Q: The target is a sodium-independent anion transporter from the Terrabacteria group, possibly just one domain of it, and the binder is an antibody Fv.

Target: MDEHLQKLPLEIRVYEITGPLFFGAADAIEHIVVKDFTKCLVLRMRSVPAIDSTAMNALQNLTKLYESKGITLVFSHVNEQPMKVMKKSGFVELVGEENFCSNISDALKHAEELISR

Starting design: VH: EVQLQESGPSLVKPSQTLSLTCSVTGDSVTRNNWSWIRKFPGNKLEYMGYIEYDGSTYYHPSLKSRISITRDTSKNQYYLQLNSVTTEDTATYYCASTVLNVWGAGTTVTVSS VL: DIVLTQSPATLSVTPGDSVSLSCRASQSVDDILHWYQQKSHESPRLLIKYVNMRESGIPSRFSGSGSGTDFTLSINSVETEDFGMYFCQQYSDDLDTFGGGTKLEIK

Predicted complex (target, then binder):
Amino acid sequence: MDEHLQKLPLEIRVYEITGPLFFGAADAIEHIVVKDFTKCLVLRMRSVPAIDSTAMNALQNLTKLYESKGITLVFSHVNEQPMKVMKKSGFVELVGEENFCSNISDALKHAEELISR
Amino acid sequence: EVQLQESGPSLVKPSQTLSLTCSVTGDSVTRNNWSWIRKFPGNKLEYMGYIEYDGSTYYHPSLKSRISITRDTSKNQYYLQLNSVTTEDTATYYCASTVLNVWGAGTTVTVSS
Amino acid sequence: DIVLTQSPATLSVTPGDSVSLSCRASQSVDDILHWYQQKSHESPRLLIKYVNMRESGIPSRFSGSGSGTDFTLSINSVETEDFGMYFCQQYSDDLDTFGGGTKLEIK
Repeated sequence: MDEHLQKLPLEIRVYEITGPLFFGAADAIEHIVVKDFTKCLVLRMRSVPAIDSTAMNALQNLTKLYESKGITLVFSHVNEQPMKVMKKSGFVELVGEENFCSNISDALKHAEELISR
Repeated sequence: EVQLQESGPSLVKPSQTLSLTCSVTGDSVTRNNWSWIRKFPGNKLEYMGYIEYDGSTYYHPSLKSRISITRDTSKNQYYLQLNSVTTEDTATYYCASTVLNVWGAGTTVTVSS
Repeated sequence: DIVLTQSPATLSVTPGDSVSLSCRASQSVDDILHWYQQKSHESPRLLIKYVNMRESGIPSRFSGSGSGTDFTLSINSVETEDFGMYFCQQYSDDLDTFGGGTKLEIK
């Protein structure tokens, strides 16, 4: 998992997840670092072909943690299989459909709108 | 209101070091990423590099051997040093935050013997 | 290295004309592409972010479109204050680069 796009407003952080989100990768989600000024975290998933129940649990826990801190979670380019899993588990409804963007530029536009309110 | 102001020499001799200062008011130099951008004769823009809120730097690869961007948090300033200049470095130099869309007025530097 | 090629280099028009300025990237820039205007004796001014998101205070006659490698800035009914240089910029990867610019001038 790599932090990307460092020329953004400080309130926005972008992380790219690469490879399948299975048991061993769930630890990376739990170690995402945010700052006191973070208001929006964008997870870029263009290179994630698949996700399992362990990783879904980690994402659900992250969402709850960030809600308690006032941090909005935004997803960019969620592929077909992970999207089906997320919809079936109720995760898309939990996060909100508006926070799932088809590409990174749309996710960044959304994130910039979120931090300006 | 954030404002940026460049200062430094308008004339530098070849092989010397170009040193410019950007004075920041209305925000702390520790609260944003701060850039140096230059415009050559003929209107070509080059993004030279930036210093992050935590002091980390990023430089354009073509300049990496000659450029240094630093800051002084007590004066709320950040700096450009460009070593071993040639006439090809003649340009208008801007300090900027492209995130905040705030630019200095620019300072023209001529490299000439 | 990502190269942004802007065309035409110079565009001569009469106020009231509508124009399109092209920016082509040598590879995908993930639509992280911005447009700037620079008038004589002024600093660059950001017009549009992320292909089509107009900055606050920018007139609606300015609009952006495109995706991938081909991008367009459109100015509907050019006004006299619009003459100057226009640059595209990308920073989707390691390098932040500008296009070579298009000069919009009065015919």

How does this design sit on the target?

A: The structures and binding outcomes here are all computed, and only experiments could confirm them. HC and LC mark the binder's heavy and light chains, each numbered sequentially.

Target Lys7 lies against HC Tyr47, HC Tyr50, HC Val99 and LC Tyr91, and forms a salt bridge with LC Asp96. LC Ile32 and LC Tyr50 rest on the target helix spanning Ile104 to Glu112, while LC Asp30 pairs with target Arg44 and Arg46.

Q: How would binding shift with HC asparagine 33 to glycine and LC isoleucine 32 to valine?

A: It would likely weaken sharply. HC Asn33 hydrogen-bonds to the backbone of target Gln6, and LC Ile32 touches target Leu5, Ile104 and Leu108. Glycine removes the bonding side chain and valine shortens a hydrophobic one. Either could matter, but the variant has no reliable modelled pose.

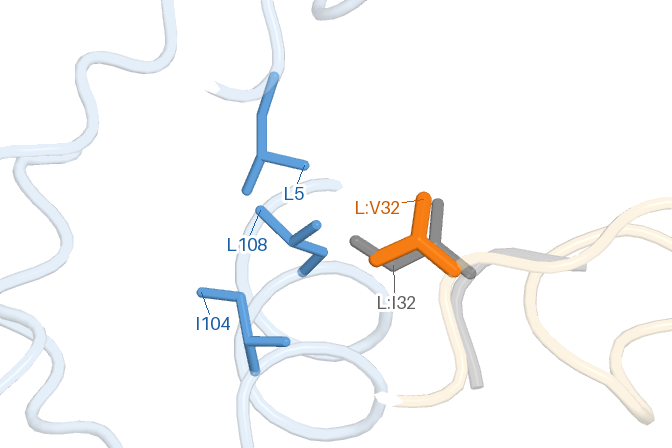
LC isoleucine 32 to valine beside target Leu5, Ile104 and Leu108, with the old side chain gray, the new one orange and target residues blue. Here and below, any dashes link polar atoms that lie close in one sampled model; the discussion ignores those that don't recur across predictions.

Q: Is HC asparagine 32 to phenylalanine, with LC tyrosine 50 to asparagine, likely to harm binding?

A: Yes, it is likely very harmful. HC Asn32 only grazes target Leu10, whereas LC Tyr50 covers target Ser105, Leu108, Lys109 and Glu112, hydrogen-bonding to the last two. The new contacts are uncertain, but losing that broad ring is a plausible cause.

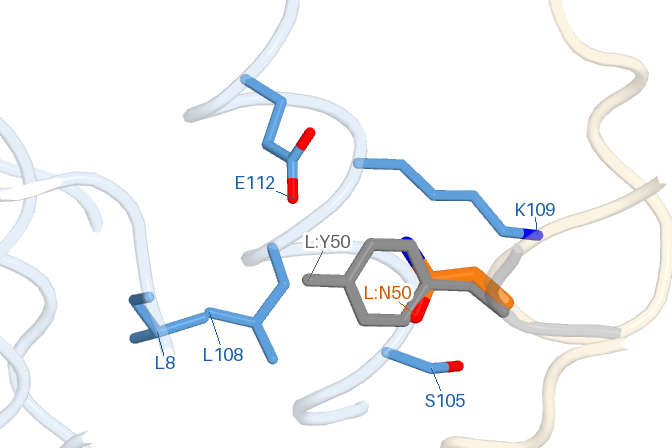
LC tyrosine 50 to asparagine, overlaid on the earlier pose, near target Leu108, Lys109 and Glu112.

Q: Should a variant with LC aspartate 31 to asparagine and LC tyrosine 91 to phenylalanine bind worse than the current lead?

A: No, it should bind about the same, so the starting design stays. LC residue 31 brushes target Ser105 either way, and LC Phe91 keeps a ring against target Lys7, suggesting the hydroxyl adds little.

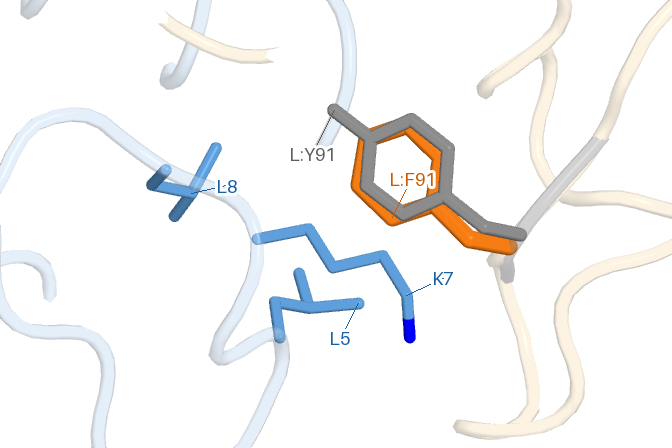
LC tyrosine 91 to phenylalanine beside target Leu5, Lys7 and Leu8.

Q: With HC valine 99 to tyrosine and LC tyrosine 50 to histidine, does the binder hold on as well as before?

A: No, it is predicted to hold on far less well. HC Val99 fits against target Lys7, Leu8 and Pro9, where tyrosine may be too bulky. LC His50 would offer the target helix a smaller, more polar ring. Without a dependable pose, both explanations are guesses.

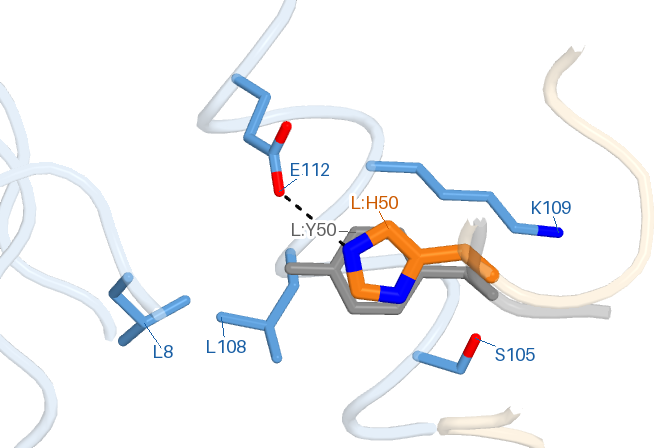
LC tyrosine 50 to histidine near target Leu108, Lys109 and Glu112.

Q: What would HC tyrosine 53 to phenylalanine and LC isoleucine 32 to methionine do to binding?

A: They would probably weaken it greatly. HC Tyr53, which leans on target Leu10 and Phe37, loses its hydroxyl. LC Ile32 gives way to a longer, flexible chain that may fit poorly among target Leu5, Ile104 and Leu108. How this variant sits is unresolved.

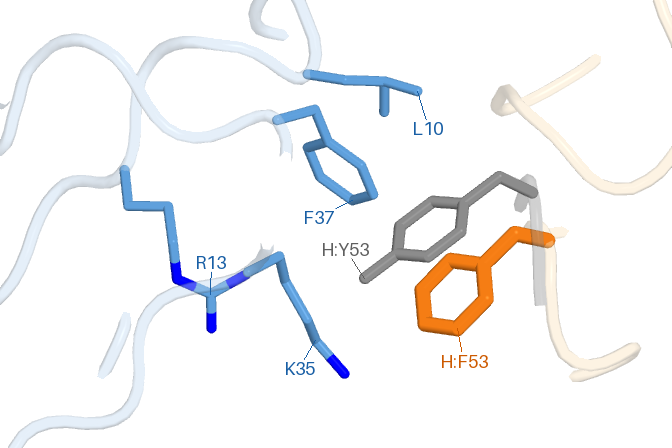
HC tyrosine 53 to phenylalanine, overlaid on the earlier pose, near target Leu10 and Phe37.

Q: Is HC glutamate 52 to aspartate, with LC tyrosine 91 to phenylalanine, likely to be harmful?

A: No, it is likely neutral, and the lead is unchanged. The shorter acid gives up only a glancing contact with target Gln6, and LC Phe91 again rests on target Lys7.

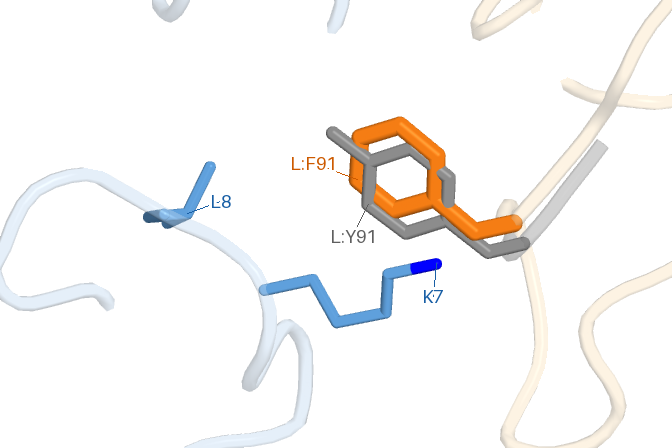
LC tyrosine 91 to phenylalanine beside target Lys7 and Leu8.

Q: Should HC threonine 98 to serine plus LC valine 29 to aspartate bind worse than the current lead?

A: No, it should bind better, and it becomes the current lead. Neither old residue touches the target consistently. HC Ser98 now grazes target Gln6 and Lys7, while LC Asp29 makes a salt bridge and a backbone hydrogen bond with target Arg46.

LC Asp30 gives up its own bridge to that arginine but gains contacts with target Arg44, Asn103 and Ile104, and LC Tyr50 loses its backbone bond to target Lys109. A second acid plausibly suits the two arginines, though this step does not separate the mutations.

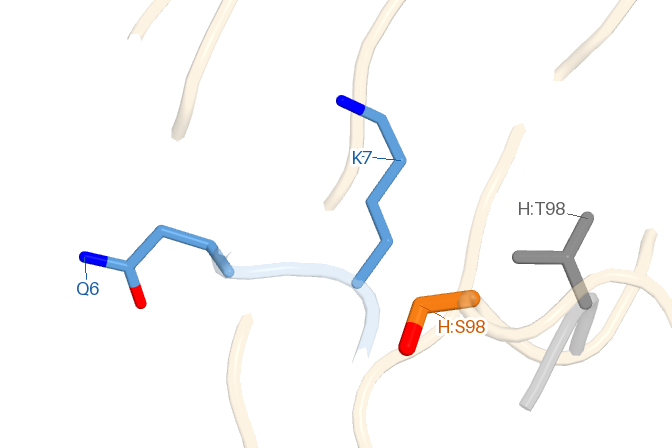
HC threonine 98 to serine, with the old binder overlaid on the new pose, near target Gln6 and Lys7.

Q: Does that lead hold on as well after HC tyrosine 53 to tryptophan and LC aspartate 30 to tyrosine?

A: No, its predicted grip is much weaker. LC Asp30 bonds with target Arg44, His77 and the Ile104 backbone, a network that a large neutral ring probably cannot keep. Tryptophan might also crowd target Leu10, Lys35 and Phe37, but no trustworthy pose emerges.

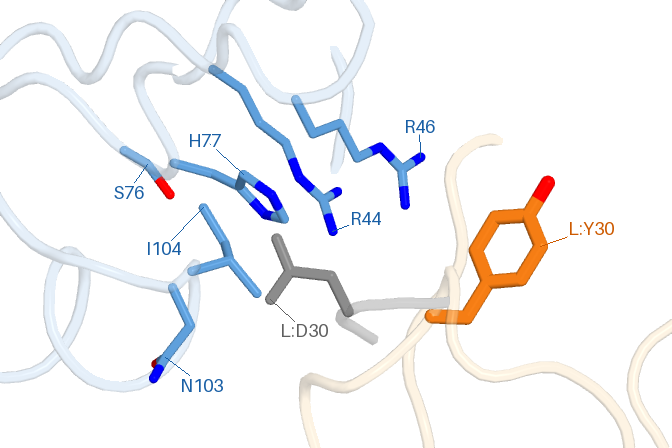
LC aspartate 30 to tyrosine, overlaid on the earlier pose, near target Arg44, His77 and Ile104.

Q: How would binding shift with LC aspartate 30 to tryptophan and LC tyrosine 50 to valine?

A: It would likely fall steeply. This step removes both the charge facing target Arg44 and the ring lying across target Leu8 and the helix. The variant cannot be placed with confidence, and either loss could be responsible.

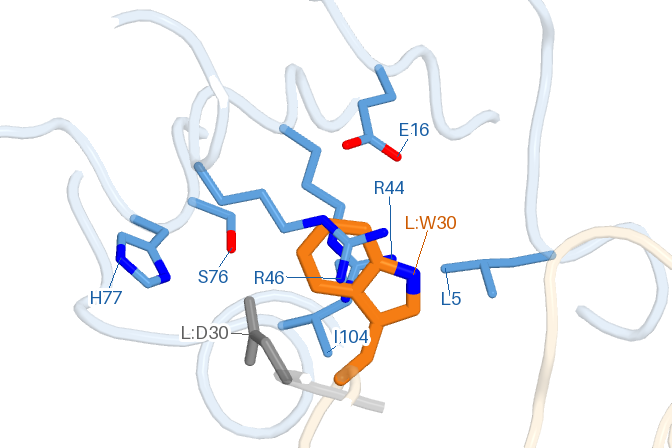
LC aspartate 30 to tryptophan, overlaid on the earlier pose, near target Arg44, Arg46 and Ile104.

Q: On the current lead, are LC aspartate 31 to asparagine and LC tyrosine 91 to phenylalanine likely to hurt?

A: No, they are likely neutral, and are not carried forward. LC Asn31 stays at the fringe of the interface. LC Phe91 still touches target Lys7 but loses a hydrogen bond to its backbone, and LC Asp29 loses its salt bridge to target Arg46. Neither bond appears essential here.

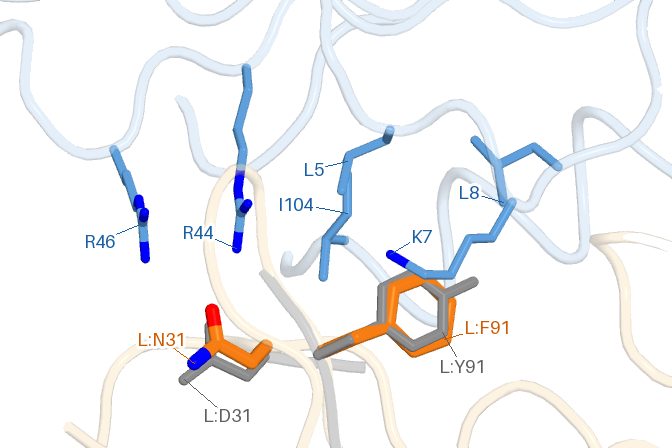
LC tyrosine 91 to phenylalanine and LC aspartate 31 to asparagine, with target Lys7, Arg44, Arg46 and Ile104.

Q: Should HC tyrosine 53 to phenylalanine with LC aspartate 96 to glutamine bind worse than the lead?

A: Yes, it is expected to bind far worse. HC Phe53 keeps target Leu10 and Phe37 but loses Lys35. LC Gln96 only skims target Lys7, where aspartate makes a salt bridge. The lost charge pair is a likely cause, although both steps containing HC Phe53 fare badly.

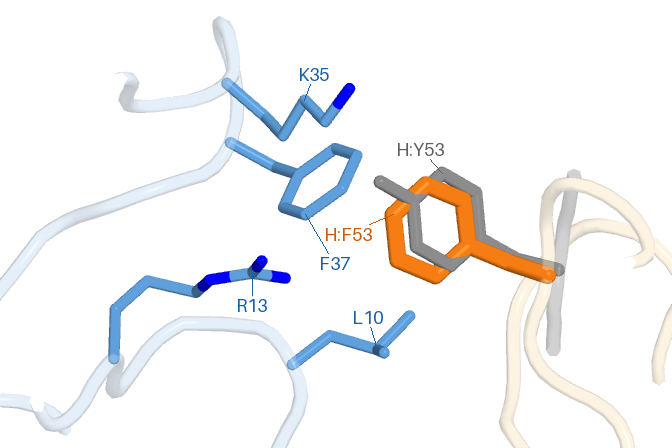
HC tyrosine 53 to phenylalanine beside target Leu10, Lys35 and Phe37.

Q: Does a variant with HC asparagine 32 to valine and LC tyrosine 50 to asparagine hold on as well?

A: No, its computed hold is far poorer, with no clear pose. HC Asn32 has little contact to lose, so suspicion again falls on removing the LC Tyr50 ring and its hydrogen bond to target Glu112.

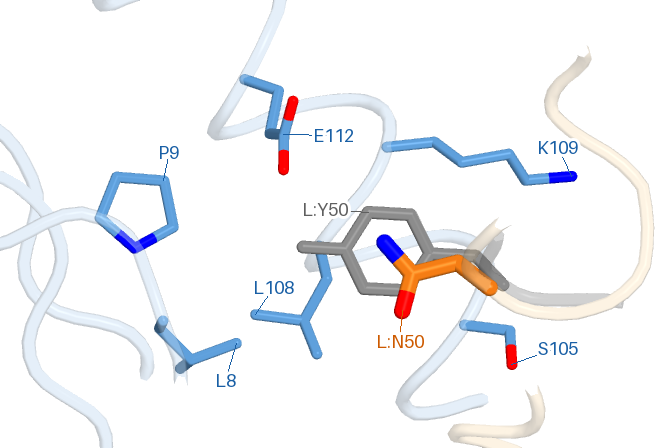
LC tyrosine 50 to asparagine, overlaid on the earlier pose, near target Leu8, Leu108 and Glu112.

Q: How would binding respond to HC valine 99 to threonine and HC leucine 100 to glycine?

A: It would probably strengthen, and both mutations join the current lead. Threonine is about valine's size and keeps the contacts with target Leu8 and Pro9, while HC residue 100 has no lasting contact in either form. Elsewhere, LC Met53 reaches target Glu112 and LC Asp93 meets target Glu3. The loop may settle differently, but the local contacts do not explain the gain.

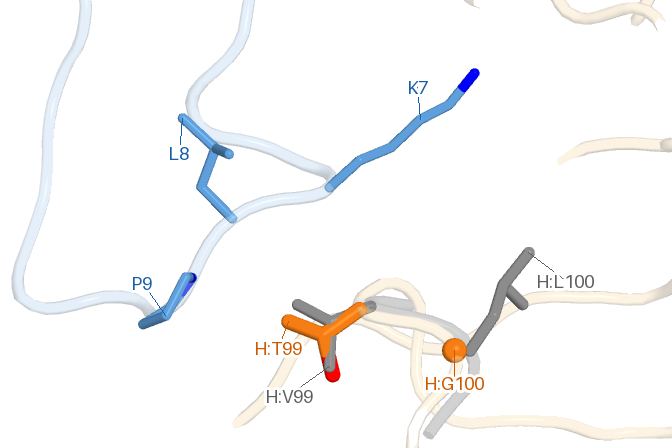
HC valine 99 to threonine and HC leucine 100 to glycine, with target Lys7, Leu8 and Pro9.

Q: Is LC aspartate 30 to tyrosine, with LC methionine 53 to tyrosine, likely to harm binding?

A: Yes, it is likely harmful. LC Tyr30 loses the aspartate's contacts with target Arg44, Asn103 and Ile104, and the LC Asp29 salt bridge goes too. LC Tyr53 adds a contact with target Glu113, and LC Asp31 a backbone hydrogen bond with target Ser105, but these apparently do not compensate.

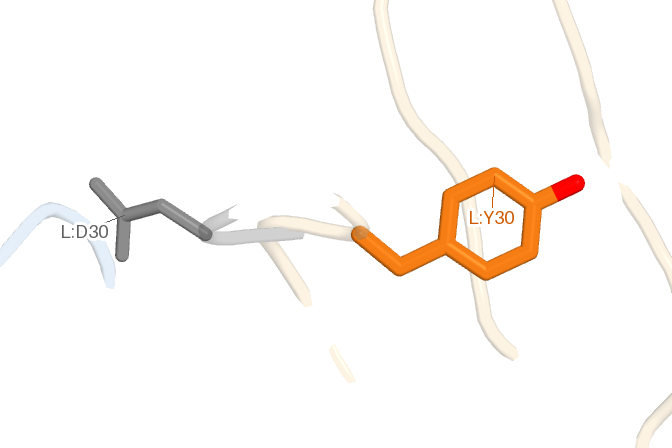
LC aspartate 30 to tyrosine, with the old binder overlaid on the new pose.

Q: Should LC aspartate 29 to glutamine plus LC asparagine 52 to tryptophan bind worse than the current lead?

A: Yes, weaker binding is predicted. LC Gln29 lets go of target Arg46 entirely. LC Trp52 lies against target Lys109 instead of hydrogen-bonding to it, and bonds to target Asp106, while HC Glu52 slips off target Gln6. Losing both bonds to the arginine may be the cost, though tryptophan could contribute.

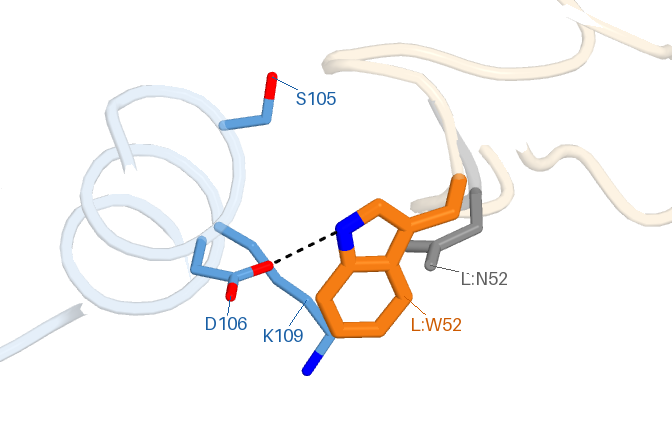
LC asparagine 52 to tryptophan beside target Ser105, Asp106 and Lys109.

Q: Which design is best overall?

A: The one carrying HC threonine 98 to serine, HC valine 99 to threonine, HC leucine 100 to glycine and LC valine 29 to aspartate. It is predicted to bind far better than the start, with a confidently modelled interface.

Final design: VH: EVQLQESGPSLVKPSQTLSLTCSVTGDSVTRNNWSWIRKFPGNKLEYMGYIEYDGSTYYHPSLKSRISITRDTSKNQYYLQLNSVTTEDTATYYCASSTGNVWGAGTTVTVSS VL: DIVLTQSPATLSVTPGDSVSLSCRASQSDDDILHWYQQKSHESPRLLIKYVNMRESGIPSRFSGSGSGTDFTLSINSVETEDFGMYFCQQYSDDLDTFGGGTKLEIK

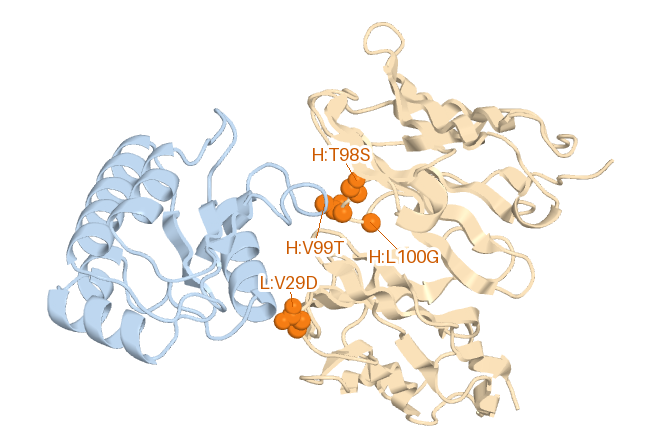
The final complex, with the target pale blue, the binder pale orange and side chains that differ from the start as orange spheres.

Q: What does this target want from a binder?

A: The predictions favor short acids facing its basic residues: LC Asp29 at target Arg46, LC Asp30 at target Arg44 and LC Asp96 at target Lys7. They also favor rings around that lysine, with tyrosine or phenylalanine serving at LC position 91. Along the target helix they favor LC Tyr50 and the hydrophobic LC Ile32, and near target Lys7 to Pro9, compact residues at HC positions 98 to 100.

They argue against bulky neutral rings at LC position 30, smaller residues at LC position 50 and removing the charge at LC position 96. HC Asn33 and HC Tyr53 also seem best kept. Because every step pairs two mutations, each single-position preference remains an inference.